# Designing a minibinder against a Bacteroidota stress responsive protein

The target is a stress responsive protein from Bacteroidota, with this sequence: MIRHIVMFKLKQEYSAEEKAKYAAEIKEKLVMLPAKIPVIKKYEVGLDVLQTDRSYDIVLIAEFEDIKALDKYTVHPDHQEAVVLIRKHRNEIAVLDYKF

The starting minibinder has this sequence: HRFFEGMSDEEIDEIIRDLERRIFELYQKMLRFIEELEENGDGDSRRAQERYLRIRPRIYYIIDRYEDLIDELERFLDRRRRRRHR

Here is the predicted structure of the unmutated complex.
């Protein structure tokens, strides 16, 4: 099994209202993916609640059977639509993939 | 000191779109390798799997370089737009 963890920090110039709007829009786009992408085994999207200087804004946690399954997710057209939306609003991204 | 300072915003946007198209084409190449593995899933998967594992890091390396350049270009556009609106 592969656990895929991604965190996004939204653009620093966004107001708190803009961050909330765009984070919700990104979450809606992401949570639709499991119904469209069968290789996703577990999938969670969370929005940060503390909003400290060290906080990221959005987290994605997903599980895949293996690296091939993760790659099928990565290249999927619906995932790519989400990537375009995220890139428009994010300032930073952090990624971790591990076997368990 | 940037070699793209002499470009218009529209020219820079065009480069970003071209980089996005190149990333999409590399993803399509990855999809074809995955389809090859699935078509050959019975007896020849070892050779197809070895090729996939060899190629995968090279393709993602290129994608990551294109993503880094897109991020740099978008930051440049953001800074230039802020200077105009001061």
């Amino acid at each position: 099994m592969i656990r895929h963890i991604v965190m996004f920090k939204l653009k620093q110039e966004y107001s708190a209202e803009e961050k909330a709007k765009y984070a919700a829009e990104i979450k809606e786009k992401l949570v639709m993916l499991p119904a469209k992408i069968p290789v996703i085994k577990k999938y969670e999207v969370g929005l940060d609640v503390l909003q400290t200087d060290r906080s990221y804004d959005i987290v994605l946690i997903a599980e895949f059977e293996d690296i091939k399954a993760l790659d099928k997710y990565t290249v999927h057209p619906d995932h790519q639509e989400a990537v375009v939306l995220i890139r428009k609003h994010r300032n930073e991204i952090a990624v971790l993939d591990y076997k368990f | 000191h940037r070699f793209f300072e002499g470009m218009s915003d529209e020219e820079i946007d065009e480069i970003i779109r071209d980089l996005e198209r190149r990333i999409f084409e590399l993803y399509q190449k990855m999809l074809r390798f995955i389809e090859e593995l699935e078509e050959n899933g019975d007896g020849d998967s070892r050779r197809a799997q070895e090729r996939y594992l060899r190629i995968r890091p090279r393709i993602y390396y290129i994608i990551d370089r294109y993503e880094d350049l897109i991020d740099e270009l978008e930051r440049f556009l953001d800074r230039r737009r802020r200077r105009r609106h001061r």

All structures and binding outcomes here are computed predictions, and none has been measured in an experiment.

What happens with lysine in place of Met30? This methionine, on the binder's first helix, only grazes the target's Asp71 and Val75.

Result: Predicted binding is reduced, and the starting design remains the running best. The mutant cannot be placed reliably on the target, so its contacts offer no explanation. One possibility is that the site suits a nonpolar side chain better than a charged one, despite the aspartate nearby.

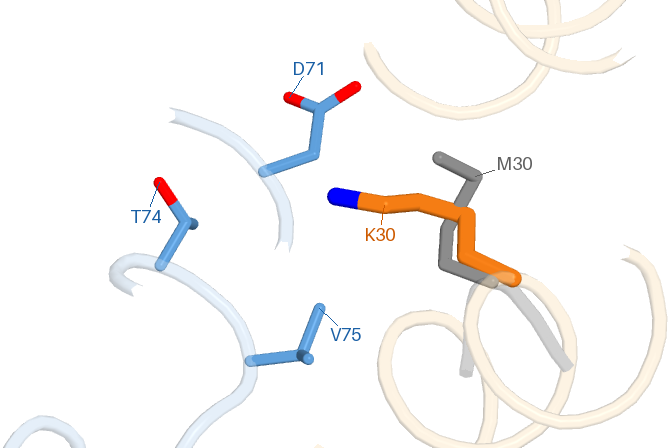
Lysine (orange) in place of Met30 (gray), with the mutant laid onto the earlier pose and the target's Asp71, Thr74 and Val75 in blue. Dashes in these pictures mark polar contacts in a single prediction; the text goes by what most predictions agree on, which may be fewer bonds.

What does tyrosine do in place of Glu74? The glutamate sits on the binder's second helix and makes no lasting contact with the target.

Result: Predicted binding is greatly improved, and this mutant becomes the running best. Tyr74 rests against the target's Arg87 and Lys88, whose long side chains offer a good surface for an aromatic ring. The binder's Glu20, Ile70 and Asp78 also gain packing against the target's Val84, Arg87 and Lys11, respectively. The ring probably fills unused space and helps its neighbors settle.

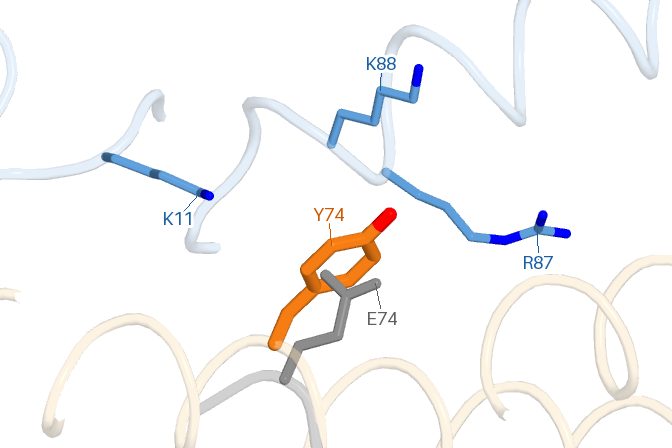
Tyrosine in place of Glu74, with the target's Lys11, Arg87 and Lys88.

How does the binder fare with aspartate in place of Glu20? In the running best, this first-helix glutamate lies against the target's Val84 and forms a salt bridge with its Arg87.

Result: The substitution is predicted to be deleterious and is dropped. Asp20 keeps the salt bridge but no longer reaches Val84, and the binder's Met30 loses its packing against the target's Asp71. Aspartate has the same charge on a chain one carbon shorter, which suggests that reach matters here.

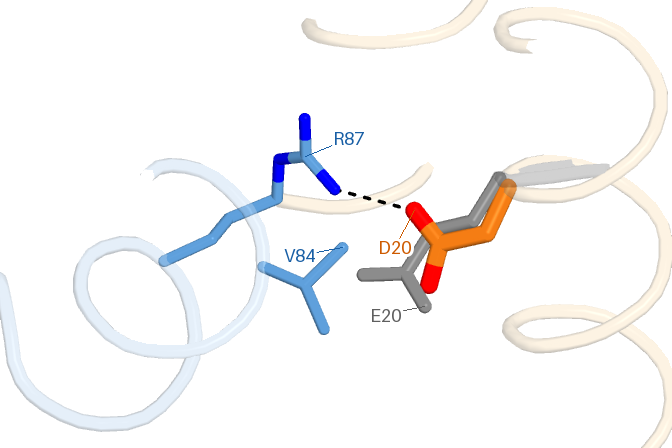
Aspartate in place of Glu20, with the target's Val84 and Arg87.

What about aspartate in place of Ile23? This isoleucine on the first helix makes only glancing contact with the target's Gln80 and Arg87.

Result: Predicted binding is sharply reduced, so Ile23 stays. Asp23 brushes the same two residues and forms no salt bridge with the arginine. These contacts do little to explain so large a loss. The isoleucine may support the binder's own helix packing, a job for which a short, charged side chain is poorly suited.

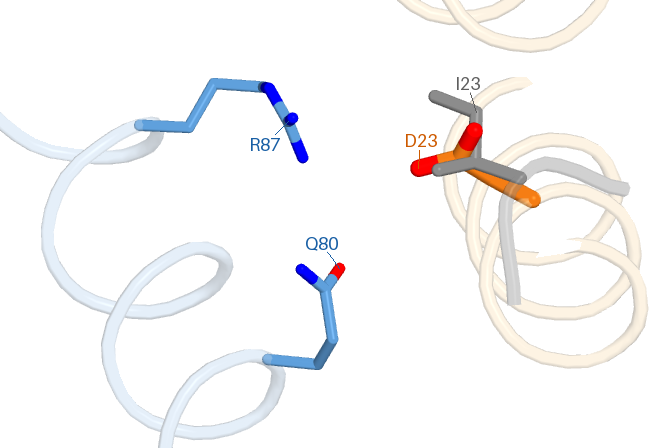
Aspartate in place of Ile23, with the target's Gln80 and Arg87.

What follows from aspartate in place of Arg56? From the second helix, this arginine presses against the target's Ile67 and Asp71 and makes a salt bridge with the latter.

Result: The change is predicted to be strongly deleterious and is not kept. Asp56 has no stable contact with the target, and the binder shifts. Its Phe24 and Gln28 now meet the target's Val75, while its Tyr27 leaves the target's Gln80. Reversing the charge beside an acidic target residue likely removes an anchor for the whole pose.

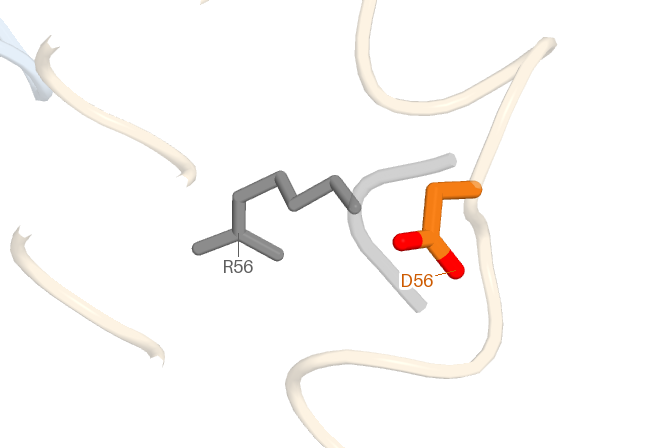
Aspartate in place of Arg56, with the old binder laid onto the new pose and no target residue near enough to draw.

How does tyrosine behave in place of Ile23? The binder's isoleucine, which just brushes the target's Gln80 and Arg87, gives way this time to a large aromatic side chain.

Result: Predicted binding is greatly reduced, and the isoleucine is retained. Tyr23 only skims the target's Gln80, Val83 and Arg87. The binder's Glu20 loses its packing against the target's Val84, and Arg87 trades its salt bridges with the binder's Glu20 and Glu67 for one with the binder's Asp71. Since aspartate also fares badly, the position may need isoleucine's compact, nonpolar shape.

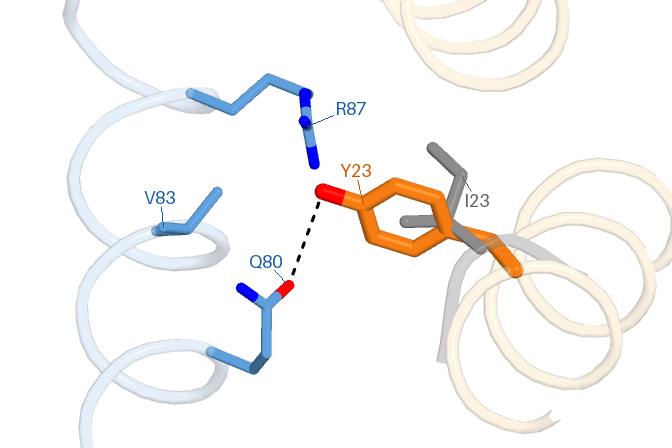
Tyrosine in place of Ile23, with the target's Gln80, Val83 and Arg87.

What is the effect of arginine in place of Glu20? The binder's glutamate touches the target's Val84 and pairs with the positive charge of its Arg87.

Result: This mutant is set aside, with predicted binding much reduced. Arg20 still reaches Val84, but it brings a like charge close to Arg87, which loses its packing with the binder's Ile70 and Tyr74. Repulsion probably displaces that target arginine. Taken with the aspartate mutant, this suggests that position 20 needs both length and negative charge.

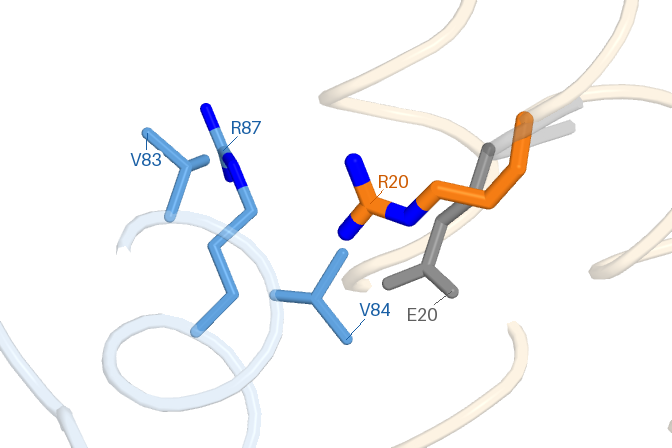
Arginine in place of Glu20, with the target's Val83, Val84 and Arg87.

What happens with glycine in place of Glu67? This glutamate on the binder's second helix forms another salt bridge with the target's Arg87.

Result: Predicted binding is essentially unchanged, and the running best keeps Glu67. The backbone of Gly67 makes a hydrogen bond to Arg87. That arginine also loses its salt bridge with the binder's Glu20 but gains one with the binder's Asp71. The new partners may compensate, which would mean that these particular salt bridges are replaceable.

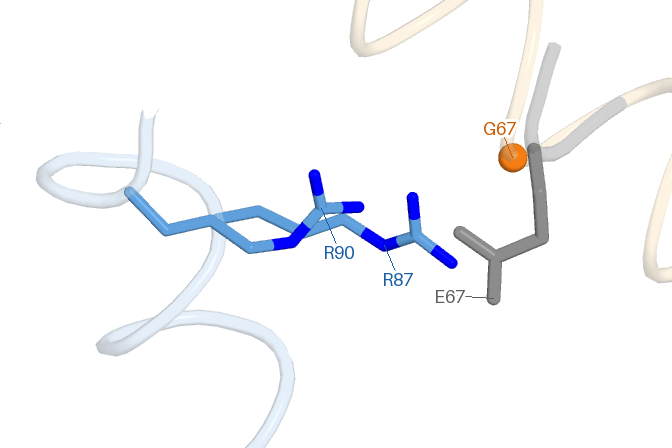
Glycine in place of Glu67, with the target's Arg87 and Arg90.

What does asparagine do in place of Tyr60? This second-helix tyrosine donates a hydrogen bond to the target's Asp71 and leans on its Thr74.

Result: The substitution is predicted to be neutral and is not carried forward. Asn60 makes no persistent contact with the target, and nothing elsewhere replaces the lost interactions. The tyrosine's contacts apparently contribute less than their appearance in the model suggests.

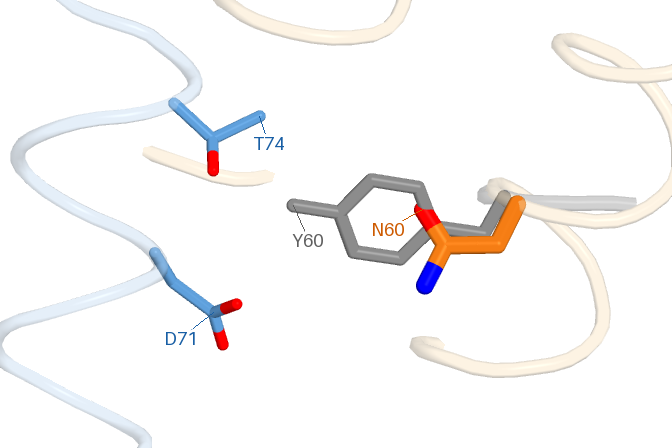
Asparagine in place of Tyr60, with the target's Asp71 and Thr74.

And what about tryptophan in place of Tyr60? This puts a larger ring where the binder's tyrosine meets the target's Thr74, without the hydroxyl that bonds to the target's Asp71.

Result: Predicted binding is about the same, so Tyr60 remains. Trp60 lies against the target's Thr74 and Val75 but lacks the hydrogen bond, and the binder's Phe24 gains contact with the target's Pro77. With both a smaller and a larger residue accepted, position 60 looks tolerant.

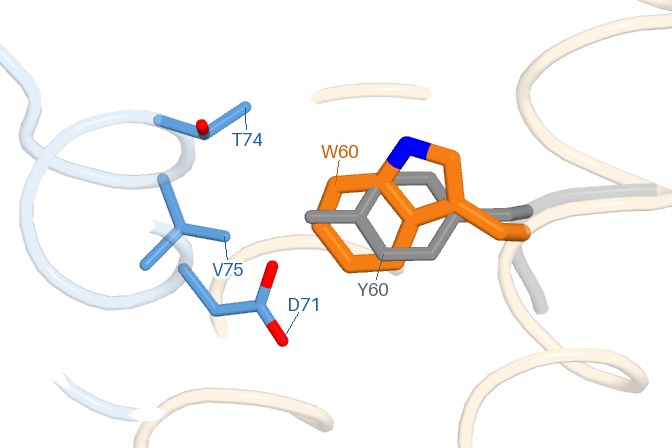
Tryptophan in place of Tyr60, with the target's Asp71, Thr74 and Val75.

How does the design respond to threonine in place of Tyr74? The binder's tyrosine, introduced earlier, lies along the target's Arg87 and Lys88.

Result: The substitution is predicted to be highly deleterious, and the tyrosine stays. Thr74 has no lasting target contact, and the binder's Glu20 and Ile70 lose the packing they gained when the ring arrived. Neither glutamate nor threonine engages this patch, supporting the idea that it takes a broad side chain to cover it.

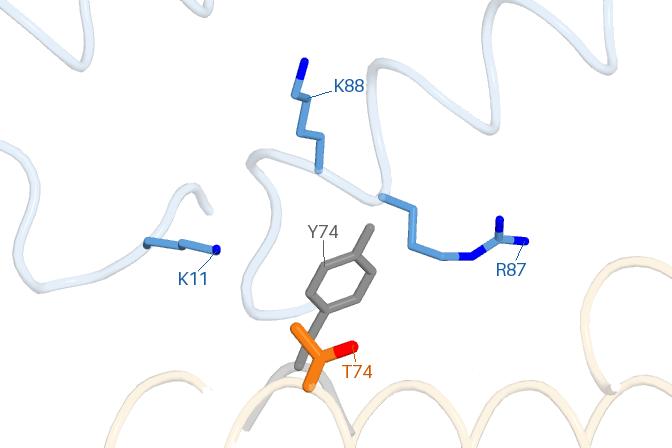
Threonine in place of Tyr74, with the target's Lys11, Arg87 and Lys88.

What comes of glutamate in place of Met30? In the running best, the binder's methionine sits against the target's Asp71.

Result: Predicted binding is severely reduced, and the mutant is discarded. Glu30 touches the target's Val75 but puts a negative charge beside the target's Asp71, while the binder's Tyr60 loses contact with the target's Thr74. Repulsion is a likely contributor. Because lysine is also unfavorable, the site may resist being covered by a charge of either sign.

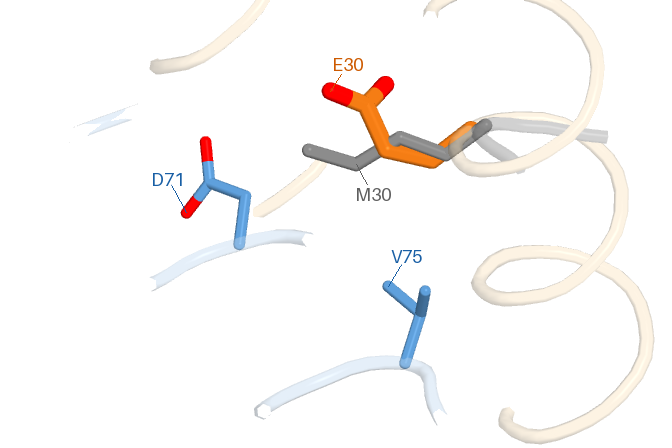
Glutamate in place of Met30, with the target's Asp71 and Val75.

What about phenylalanine in place of Met30? Here the flexible binder side chain that contacts the target's Asp71 is exchanged for a rigid, uncharged ring.

Result: Predicted binding is improved, and the new running best carries both Phe30 and Tyr74. Phe30 keeps the contact with the target's Asp71. Around it, the binder's Phe24, Tyr52 and Tyr60 gain packing against the target's Pro77, Lys68 and Asp71, respectively. The ring plausibly makes this region fit more snugly without burying another charge.

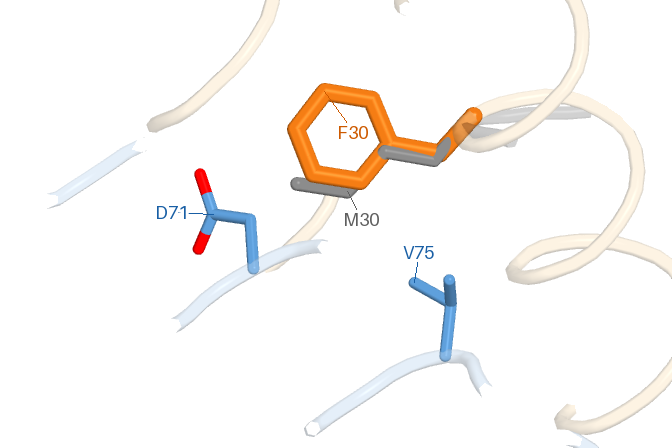
Phenylalanine in place of Met30, with the target's Asp71 and Val75.

What does isoleucine do in place of Phe24? This ring on the binder's first helix now rests on the target's Pro77.

Result: The change is predicted to be neutral, and Phe24 is kept. Ile24 loses the proline contact and only grazes the target's Gln80. Aromatic rings often stack well on proline, but this pairing seems to add little.

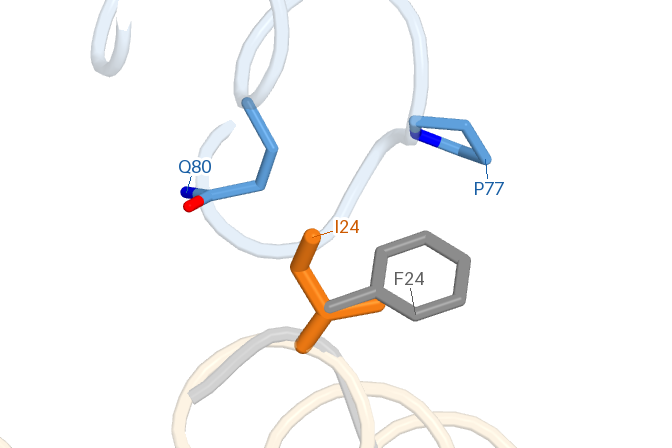
Isoleucine in place of Phe24, with the target's Pro77 and Gln80.

How does leucine fare in place of Tyr52? On the binder's second helix, this tyrosine lies against the target's Lys68 and hydrogen bonds to the target's Asp71.

Result: With leucine, predicted binding is reduced, so the running best stands. Leu52 makes only faint contact with those two residues and has no hydroxyl to offer. The target's Asp71 also loses its packing with the binder's Arg56 and Tyr60, along with the hydrogen bond from Tyr60. Tyr52 may therefore help organize the cluster around that aspartate.

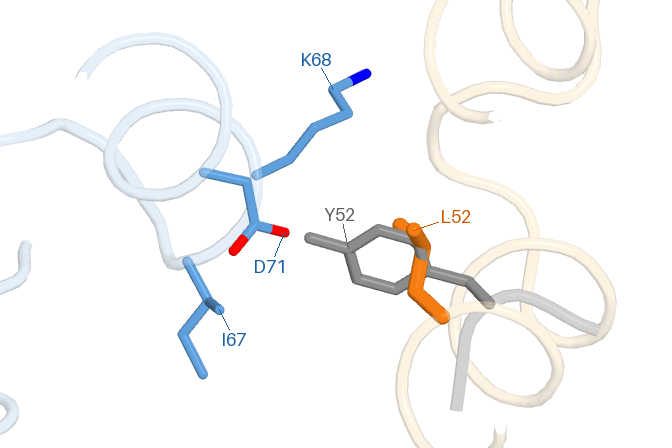
Leucine in place of Tyr52, with the target's Ile67, Lys68 and Asp71.

What happens with lysine in place of Arg32? This arginine is on the binder's first helix and has no consistent contact with the target.

Result: Predicted binding is effectively unchanged, and the substitution is not adopted. Lys32 does not engage the target either, although the binder's Glu38 picks up packing against the target's Lys68. Keeping the same charge away from the interface presumably disturbs little.

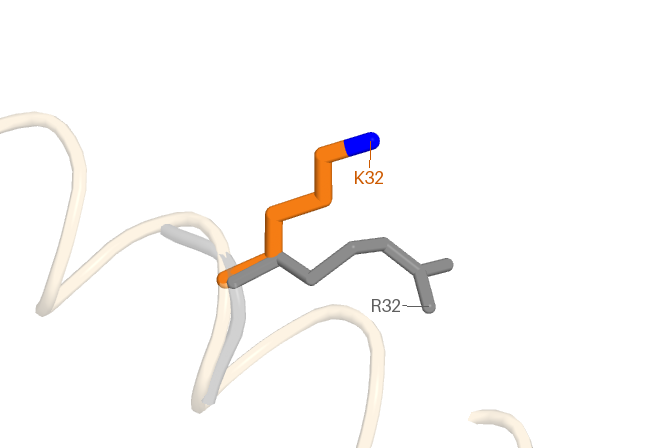
Lysine in place of Arg32, with no target residue near enough to draw.

What is the effect of asparagine in place of Arg56? The binder's arginine still spans the target's Ile67 and Asp71 and forms a salt bridge with that aspartate.

Result: The substitution is predicted to be strongly deleterious, and Arg56 stays. Asn56 makes a hydrogen bond to the target's Asp71, but the salt bridge and both packing contacts are gone. A neutral replacement thus fares badly, as the acidic one does, suggesting that the site depends on arginine's positive charge, its reach, or both.

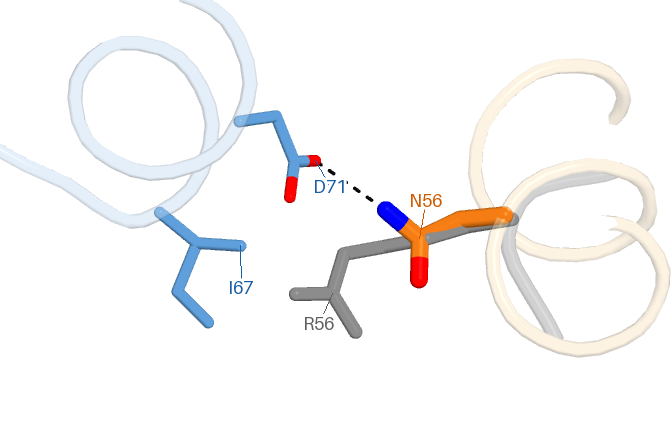
Asparagine in place of Arg56, with the target's Ile67 and Asp71.

What does glutamine do in place of Arg86? This residue lies in the loop at the binder's C terminus and has no stable contact with the target.

Result: Predicted binding is about the same, and the arginine is retained. Gln86 likewise finds no partner on the target, probably because this end of the chain lies outside the interface.

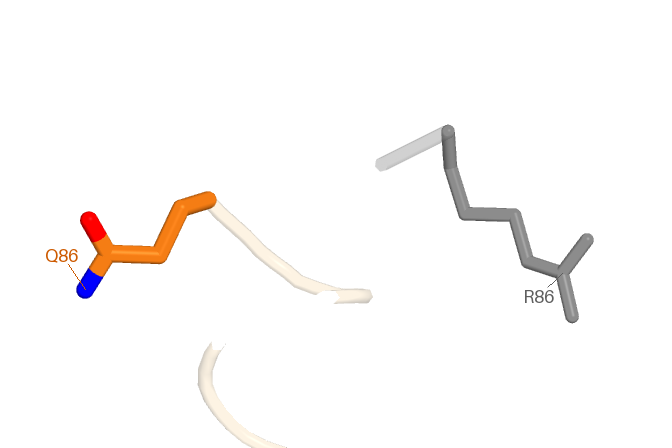
Glutamine in place of Arg86, with the old binder laid onto the new pose and no target residue near enough to draw.

The best design overall has phenylalanine in place of Met30 and tyrosine in place of Glu74. Its predicted binding is greatly improved over the start, and its interface is modelled with confidence.

Its sequence is: HRFFEGMSDEEIDEIIRDLERRIFELYQKFLRFIEELEENGDGDSRRAQERYLRIRPRIYYIIDRYEDLIDELYRFLDRRRRRRHR

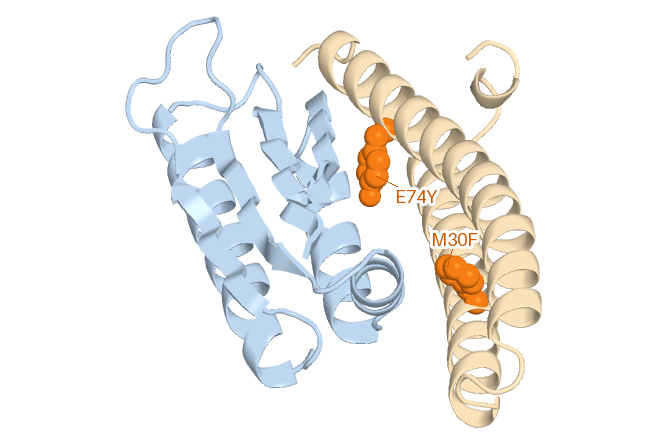
The whole final complex, with the target in pale blue, the binder in pale orange, and the binder's Phe30 and Tyr74 as orange spheres.

The predictions favor a binder that engages two patches on this target. Around the target's Ile67, Lys68 and Asp71, they favor a long, positive arginine at binder position 56, a hydrogen-bonding tyrosine at 52 and a nonpolar residue at 30, where phenylalanine is the best of those tried. Around the target's Val84, Arg87 and Lys88, they favor an aromatic tyrosine at binder position 74, the length and charge of glutamate at 20, and a compact isoleucine at 23.

The binder's Tyr27, Leu31 and Ile34 add modelled packing, and its Glu38, Asp71, Asp78 and Arg82 add salt bridges, but no mutant tests their importance. Binder positions 24, 60 and 67 tolerate the substitutions tried despite touching the target, as do 32 and 86 outside the interface.

The choices the predictions disfavor in the binder are a charge at 30, a short side chain at 56, leucine at 52, threonine or glutamate at 74, a shorter or positive residue at 20, and an acidic or bulky aromatic one at 23. In particular, they favor surrounding the target's Asp71 and Arg87 with close packing and complementary charge, while keeping like charges away from both.